Client: The site on the 30S ribosomal protein S24e from Halobacteria poses an awkward chemical problem: a mostly helical surface where acidic and basic side chains mingle with a few hydrophobic ones. How does a nanobody complement that mixture?

Target sequence: MTSDIKTDLTELTKNQKGVLKVLADADGETLTGPEVRERLREDYGIDLTMRGMNGVIRRNSNYPRHMVEIKLFEPREDNVDFRHAKHRLKPEYIDTVREQLQ

Starting nanobody: ELQLVESGGGLVQAGGSLTVSCAASGDIFSITIMGWSRQAPGKERELVAEINIFGHTKYADTVKGRFTISRDNAKNTLYLQMNSLKPEDTAMYYCAAILRVGGDYTRHWGQGTQVTVSG

The predicted pose of the binder on its target:
């Protein structure tokens, strides 16, 4: 159970905040990498290349992987590729993201 | 319903400064981006500046370095500080907000405030 873990989202980069907010806006639905990228551009004016999107979620970043489900639809033996995964905010964190990133 | 009310327009001499404001009220919690656009007589409306809820800003090339957009979240007010004004900055300035409701997003406009730069 991770429902009592507290995360301070204010220390994230603006791009990381954008990704989390896009996933919260999706209200627990799963989005592909391209869908997240498109909503970042449309809703928040954040224009990232797919390479830039990979940077948001890289292993040594502050991206809160414990809050996000990442589902690979093509098994890979190396790093997660944002384009080839589906992403959703775990439902227990939606209100937290909405409250902290409004 | 979202309401946007601009203020602060007026007449200013070339080289001068002016701040325009936009007060947002009503259904403000779905706003993702706010911004300023302007329209001079006989021209198409053009984007001047925008800011998202995280503080990312974008500016038109014609105003970079002279104009600053900012947002006071506590007052739900958007500002545009305009410095080094030129006659070609003369236009009606419109506040805009983008909201996502469900799967769709919509754009709302204020009524505009006139900025006139003489000289």
């Amino acid at each position: 159970m991770t429902s009592d873990i507290k995360t301070d989202l204010t220390e994230l980069t603006k791009n990381q905040k954008g990704v989390l907010k896009v996933l919260a806006d999706a209200d627990g639905e799963t989005l592909t990498g391209p869908e997240v990228r498109e909503r970042l551009r449309e809703d928040y004016g954040i224009d990232l290349t797919m390479r830039g999107m990979n940077g948001v979620i890289r292993r040594n970043s502050n991206y809160p992987r414990h809050m996000v489900e990442i589902k690979l639809f093509e098994p890979r033996e190396d790093n997660v590729d944002f384009r080839h995964a589906k992403h959703r905010l775990k439902p227990e964190y939606i209100d937290t993201v909405r409250e902290q990133l409004q | 319903e979202l309401q946007l009310v601009e203020s602060g327009g007026g007449l200013v001499q070339a080289g001068g400064s002016l701040t325009v404001s936009c007060a947002a009220s009503g259904d403000i919690f779905s706003i993702t981006i706010m911004g300023w656009s302007r329209q001079a007589p006989g021209k198409e409306r053009e984007l001047v500046a925008e800011i998202n809820i995280f503080g990312h800003t974008k500016y038109a090339d014609t105003v970079k370095g002279r104009f600053t957009i900012s947002r006071d979240n506590a007052k739900n007010t958007l500002y545009l500080q305009m410095n080094s004004l030129k006659p070609e900055d003369t236009a009606m300035y419109y506040c805009a907000a983008i909201l996502r409701v469900g799967g769709d997003y919509t754009r709302h406009w204020g009524q505009g405030t006139q900025v006139t730069v003489s000289g």

Consultant: The structures here are computed rather than measured, so every effect on binding is a prediction too. Numbering is sequential along each chain, with no antibody scheme. At the start, binder Thr32 and Ile33 in the CDR1 loop and Asn52, Ile53 and Phe54 in CDR2 gather around target Tyr44, while binder Arg100 in CDR3 forms salt bridges with target Glu42 and Asp43. Each round is compared with the best design so far, the template.

Client: What does Y105F in CDR3 do?

Consultant: It is predicted to bind more weakly. Binder Tyr105 only grazes target Glu42 and Asp43, and the variant cannot be placed reliably. Phenylalanine keeps the ring but lacks the hydroxyl, so it may be a poorer neighbour for those carboxylates.

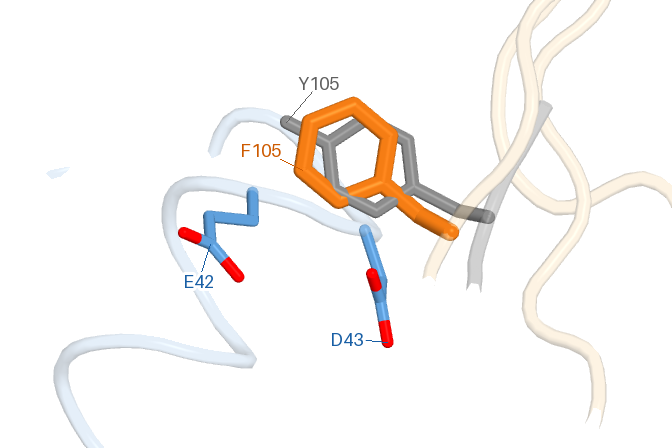
Y105F beside target Glu42 and Asp43, with the old side chain gray, the new one orange and target residues blue. Dashes in these pictures mark polar contacts in a single prediction; a bond that most other predictions lack is treated as absent in the text.

Client: And I33N in CDR1?

Consultant: The modelled interaction gets weaker. Binder Ile33 rests against target Asp43 and Tyr44. No dependable pose emerges with asparagine, but a polar amide is plausibly a poor substitute for hydrocarbon against the tyrosine ring.

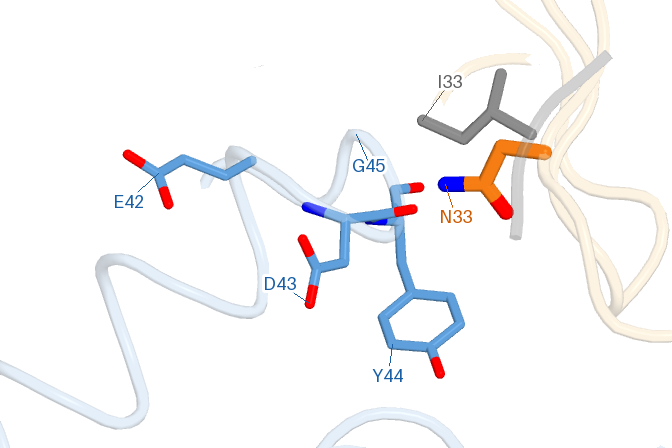
I33N laid onto the template's pose, with target Glu42, Asp43, Tyr44 and Gly45.

Client: What about I53L/H56D, both in CDR2?

Consultant: The pair is predicted to destabilize the complex. Binder Ile53 packs against target Tyr44 and Gln102, while binder His56 brushes target Lys14 and Ile46. Leucine moves a branch point and aspartate adds a charge that is costly to bury. With the new pose uncertain, either could be responsible.

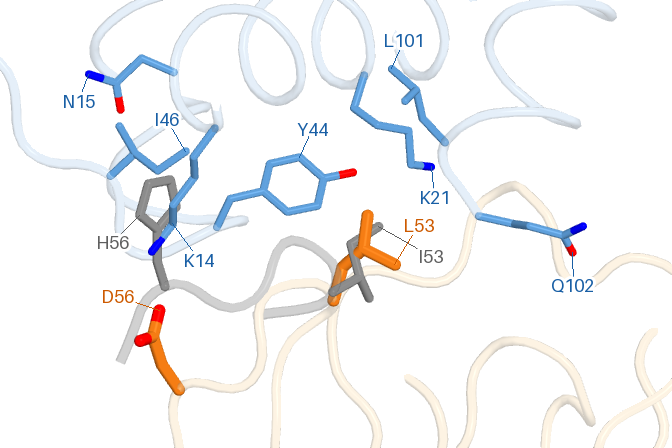
I53L/H56D with target residues including Lys14, Tyr44, Ile46 and Gln102.

Client: How does G55K/R100L, spanning CDR2 and CDR3, fare?

Consultant: It is predicted to bind worse. The backbone of binder Gly55 hydrogen-bonds to target Lys14, so lysine here could bring like charges together. Leucine, meanwhile, cannot make the salt bridges of binder Arg100 to target Glu42 and Asp43. Both explanations are inferences, since the changes come together and yield no trustworthy pose.

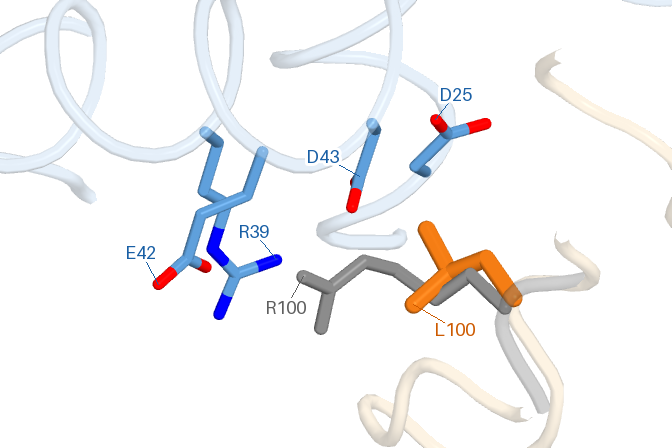
R100L laid onto the template's pose, with target Asp25, Arg39, Glu42 and Asp43.

Client: What happens with F54I in CDR2?

Consultant: Predicted binding weakens. Binder Phe54 lies across target Lys14, Lys17, Gly18, Lys21 and Tyr44. A glycine in a helix leaves room for a flat ring, and lysine stems offer hydrocarbon around it. Isoleucine probably fills that space less well, though its placement is unresolved.

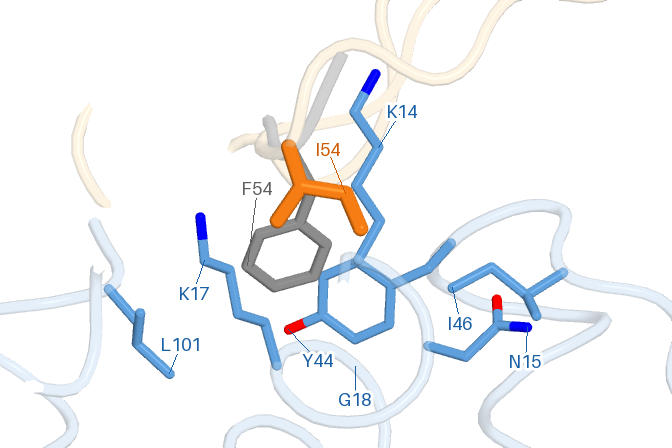
F54I laid onto the template's pose, with target residues including Lys14, Lys17, Gly18 and Tyr44.

Client: And next door, I53E?

Consultant: This variant is predicted to bind more weakly. It has no settled pose to compare with the packing of binder Ile53 against target Tyr44 and Gln102. A carboxylate there might shed water without gaining a good partner.

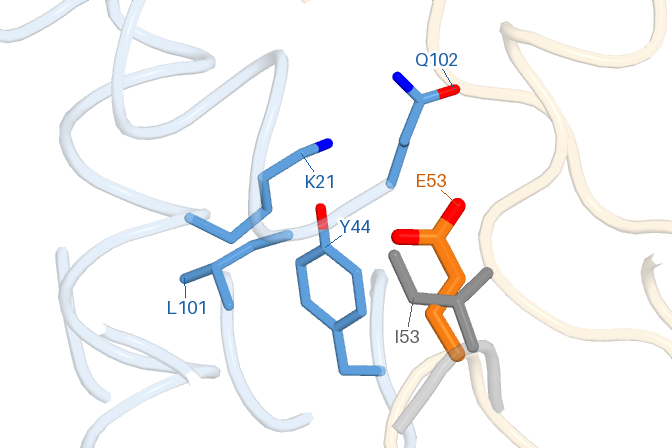
I53E laid onto the template's pose, with target Lys21, Tyr44, Leu101 and Gln102.

Client: What of T32Y/G55D, in CDR1 and CDR2?

Consultant: Together they weaken the modelled interaction. Binder Thr32 hydrogen-bonds to the backbone of target Asp43 and touches Tyr44, while binder Gly55 bonds to target Lys14. Tyrosine may be too bulky, or aspartate may disturb a turn that suits glycine. The variant's position is too uncertain to tell.

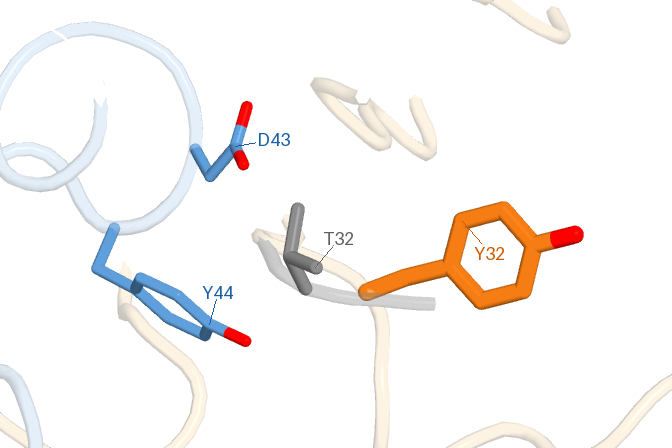
T32Y laid onto the template's pose, with target Asp43 and Tyr44.

Client: How about I53V?

Consultant: Predicted binding is about the same, and the starting design remains the template. Valine keeps isoleucine's branching next to the backbone, which might preserve the fit against target Tyr44 and Gln102, but there is no reliable pose to confirm that.

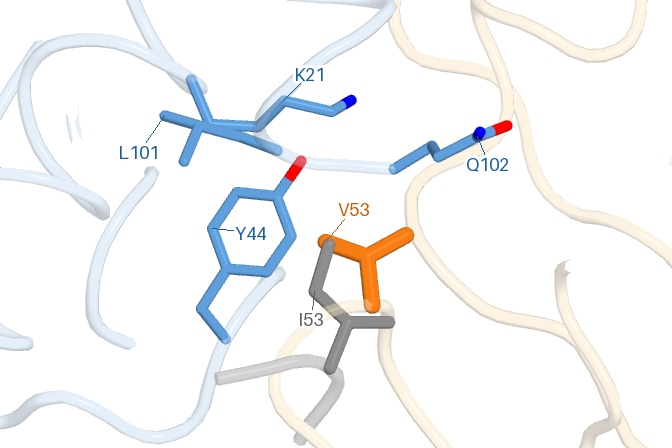
I53V with target Lys21, Tyr44, Leu101 and Gln102.

Client: What does V101R in CDR3 do?

Consultant: It is predicted to bind more tightly and becomes the template. Binder Val101 has no consistent target contact, and the new arginine sits near target Arg98, a like charge, so the contacts do not explain the gain. Longer-range attraction to target Asp25 and Asp27 is only a possibility.

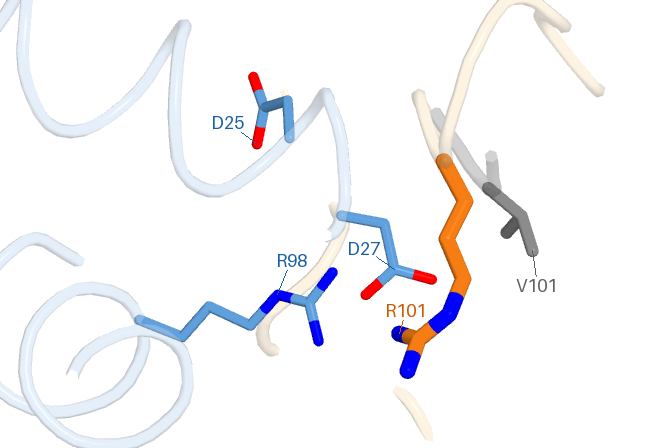
V101R with the old binder laid onto the new pose, showing target Asp25, Asp27 and Arg98.

Client: On that template, what about T32H in CDR1?

Consultant: The modelled interaction gets much weaker. Binder Thr32 sits against target Tyr44 in the template, and the histidine variant finds no convincing placement. A ring may be too large here, which would also fit the earlier pair containing T32Y.

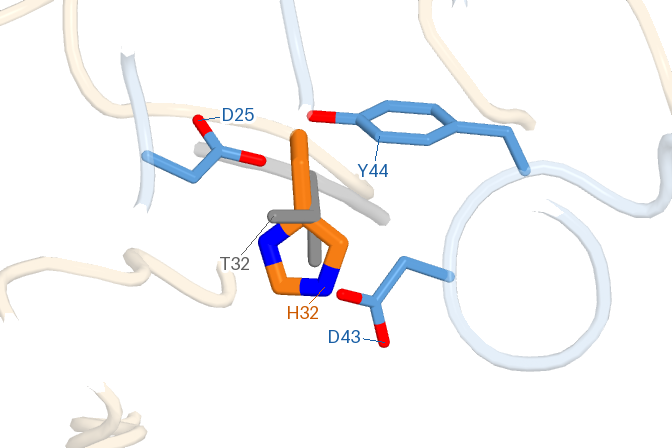
T32H with target Asp25, Asp43 and Tyr44.

Client: And F29L/G103S, in CDR1 and CDR3?

Consultant: The pair is predicted to stabilize the complex, and both changes carry forward. Binder Phe29 contacts target Arg98, Glu99 and Gln102, and leucine keeps the first two. Binder Ser103, like the glycine before it, just skims target Glu29 and Arg39. Elsewhere, binder His56 loses a hydrogen bond to the backbone of target Tyr44, and binder Tyr105 loses the hydrogen bond and packing it had with target Asp43 in the template. These contacts leave the gain unexplained, and neither change can be credited alone.

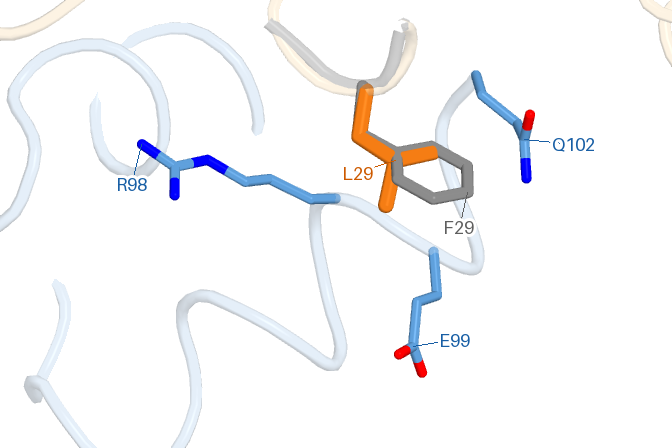
F29L with target Arg98, Glu99 and Gln102.

Client: What happens with Y105R in CDR3?

Consultant: The modelled interaction gets stronger, and the change joins the template. Binder Tyr105 has no lasting contact by this stage, whereas arginine lies against target Glu42 and forms salt bridges with Glu42 and Asp43. A long, positive side chain seems to suit this acidic patch, which the nonpolar ring in Y105F could not complement.

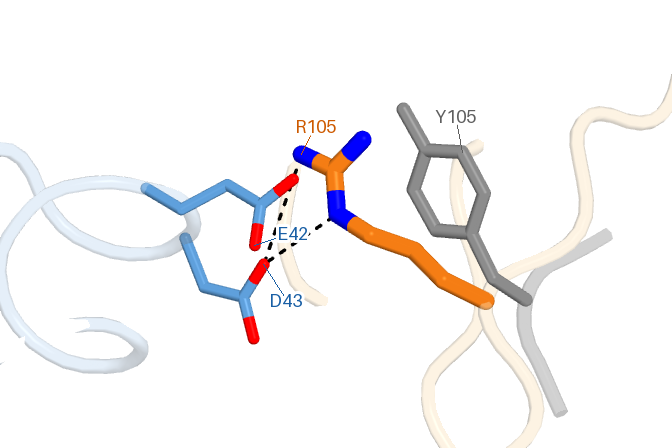
Y105R with target Glu42 and Asp43.

Client: How does I31R/I53V, in CDR1 and CDR2, compare?

Consultant: It is predicted to bind far worse. Binder Ile31 lightly touches target Lys21 and Tyr44, and binder Ile53 now packs against both, as well as Gln102. The variant has no clear pose. Since I53V alone made little difference, suspicion falls on placing arginine near target Lys21, although that earlier comparison used a different template.

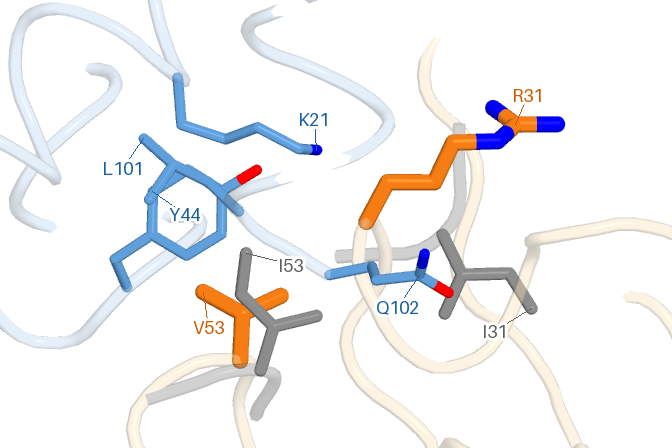
I31R/I53V laid onto the template's pose, with target Lys21, Tyr44, Leu101 and Gln102.

Client: What about R100K in CDR3?

Consultant: It is predicted to destabilize the complex greatly. Binder Arg100 lies against target Asp25 and Arg39 and bridges to Glu42 and Asp43. Lysine keeps the Asp25 contact and the Asp43 salt bridge, but loses the Glu42 bridge and the packing with Arg39 while staying near its positive charge. Binder Thr32 and Ile33 also lose target Asp43, and binder Leu29 loses target Gln102, though binder Phe54 gains target Lys21. Arginine's broad guanidinium group apparently spans the acids in a way that lysine's amine cannot.

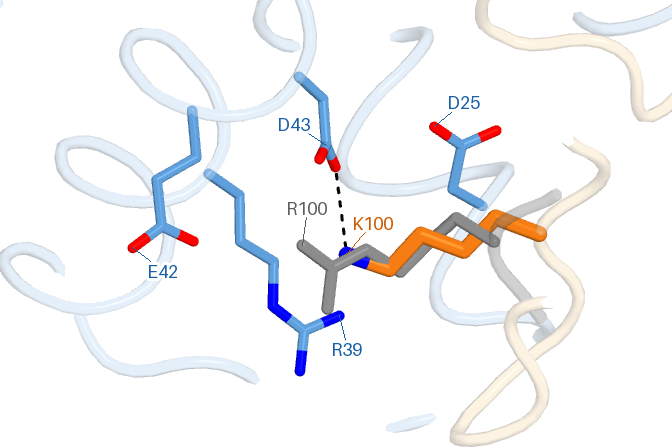
R100K with target Asp25, Arg39, Glu42 and Asp43.

Client: And I31A/L99R, in CDR1 and CDR3?

Consultant: That design is predicted to bind more weakly. Alanine at binder position 31 keeps a faint contact with target Lys21 but gives up the one with Tyr44. Neither leucine nor arginine at binder position 99 steadily engages the target. The contacts explain little, and an effect on loop shape is conjecture.

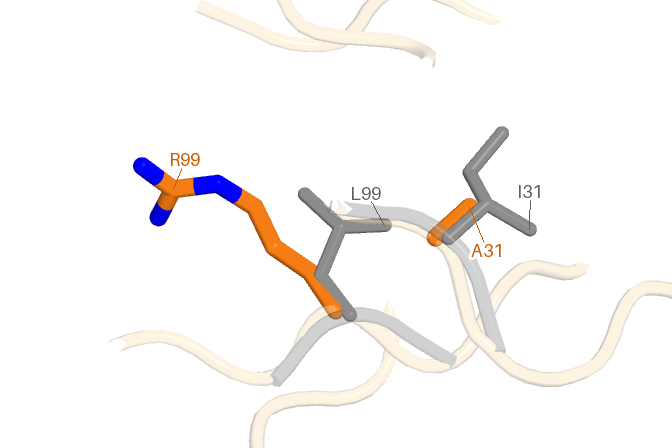
I31A/L99R, with no target residue close enough to be drawn.

Client: What does L29G/H56K, in CDR1 and CDR2, do?

Consultant: The modelled interaction is essentially unchanged, so the template stays. Binder Leu29 packs against target Arg98 and Gln102, whereas glycine makes a backbone hydrogen bond to target Lys21, as binder Ile31 now also does. Binder His56 touches target Lys14 and hydrogen-bonds to it and, in this template, to the Tyr44 backbone. Lysine instead touches target Gly45 and bonds to its backbone. The gains and losses may cancel.

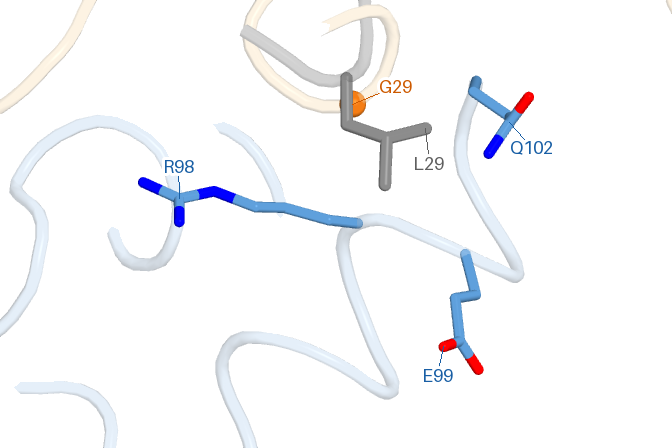
L29G with target Arg98, Glu99 and Gln102.

Client: And T32S/I53P, in the same two loops?

Consultant: Predicted binding is much weaker. Serine keeps the contacts of binder Thr32 with target Asp43 and Tyr44. Proline keeps those of binder Ile53 with target Tyr44 and Gln102 but loses Lys21, which gains a hydrogen bond to the backbone of binder Ile31. Such modest shifts hardly explain so large a drop. Proline may strain the loop, or threonine's methyl group may matter.

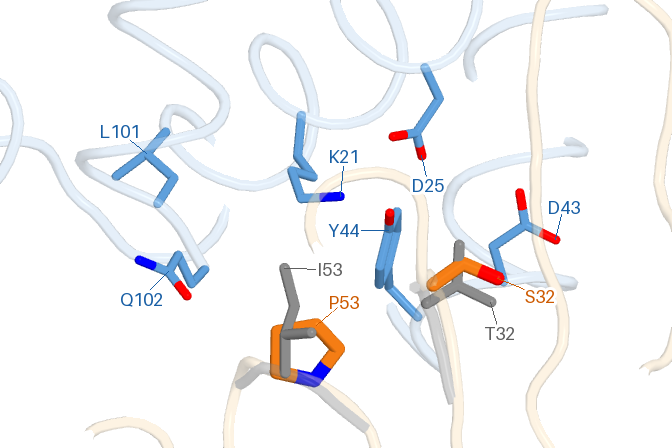
T32S/I53P with target Lys21, Asp25, Asp43, Tyr44, Leu101 and Gln102.

Client: Which design comes out best overall?

Consultant: The one carrying F29L/V101R/G103S/Y105R. It is predicted to bind far better than the start, and its interface is modelled with confidence.

Final sequence: ELQLVESGGGLVQAGGSLTVSCAASGDILSITIMGWSRQAPGKERELVAEINIFGHTKYADTVKGRFTISRDNAKNTLYLQMNSLKPEDTAMYYCAAILRRGSDRTRHWGQGTQVTVSG

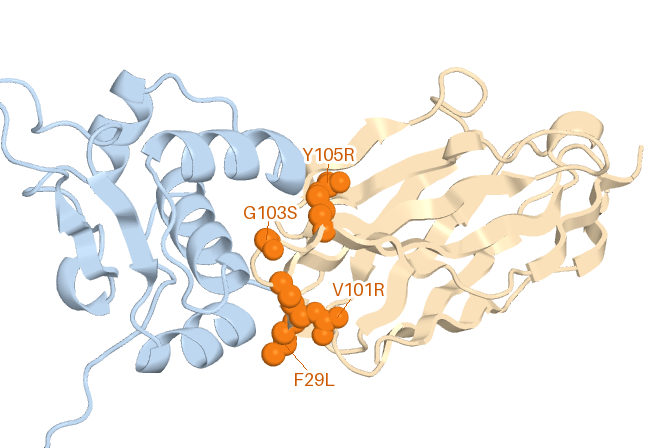
The whole final complex, with the target pale blue, the binder pale orange and side chains that differ from the start as orange spheres.

Client: So what does this target want from a binder?

Consultant: The predictions favor arginines at binder positions 100 and 105, both pairing with target Glu42 and Asp43. Around target Tyr44 and its neighbours they favor close packing: compact threonine at binder position 32, branched hydrophobic side chains at 33 and 53, and an aromatic ring at 54. Binder Asn52 and His56 add hydrogen bonds to the Tyr44 backbone, and the backbone of binder Gly102 bonds to target Asp25 and Arg39. Binder Arg101 and the Leu29/Ser103 pair are favored too, for unclear reasons.

The predictions disfavor lysine at binder position 100, rings at 32, asparagine at 33, glutamate at 53, isoleucine at 54 and phenylalanine at 105. Proline at 53 and replacements at 31 or 55 also look risky, though they appear only in paired changes. Positive charge alone is not enough: the clearest modelled benefit comes where its shape lets it reach both target acids while the packing around Tyr44 stays intact.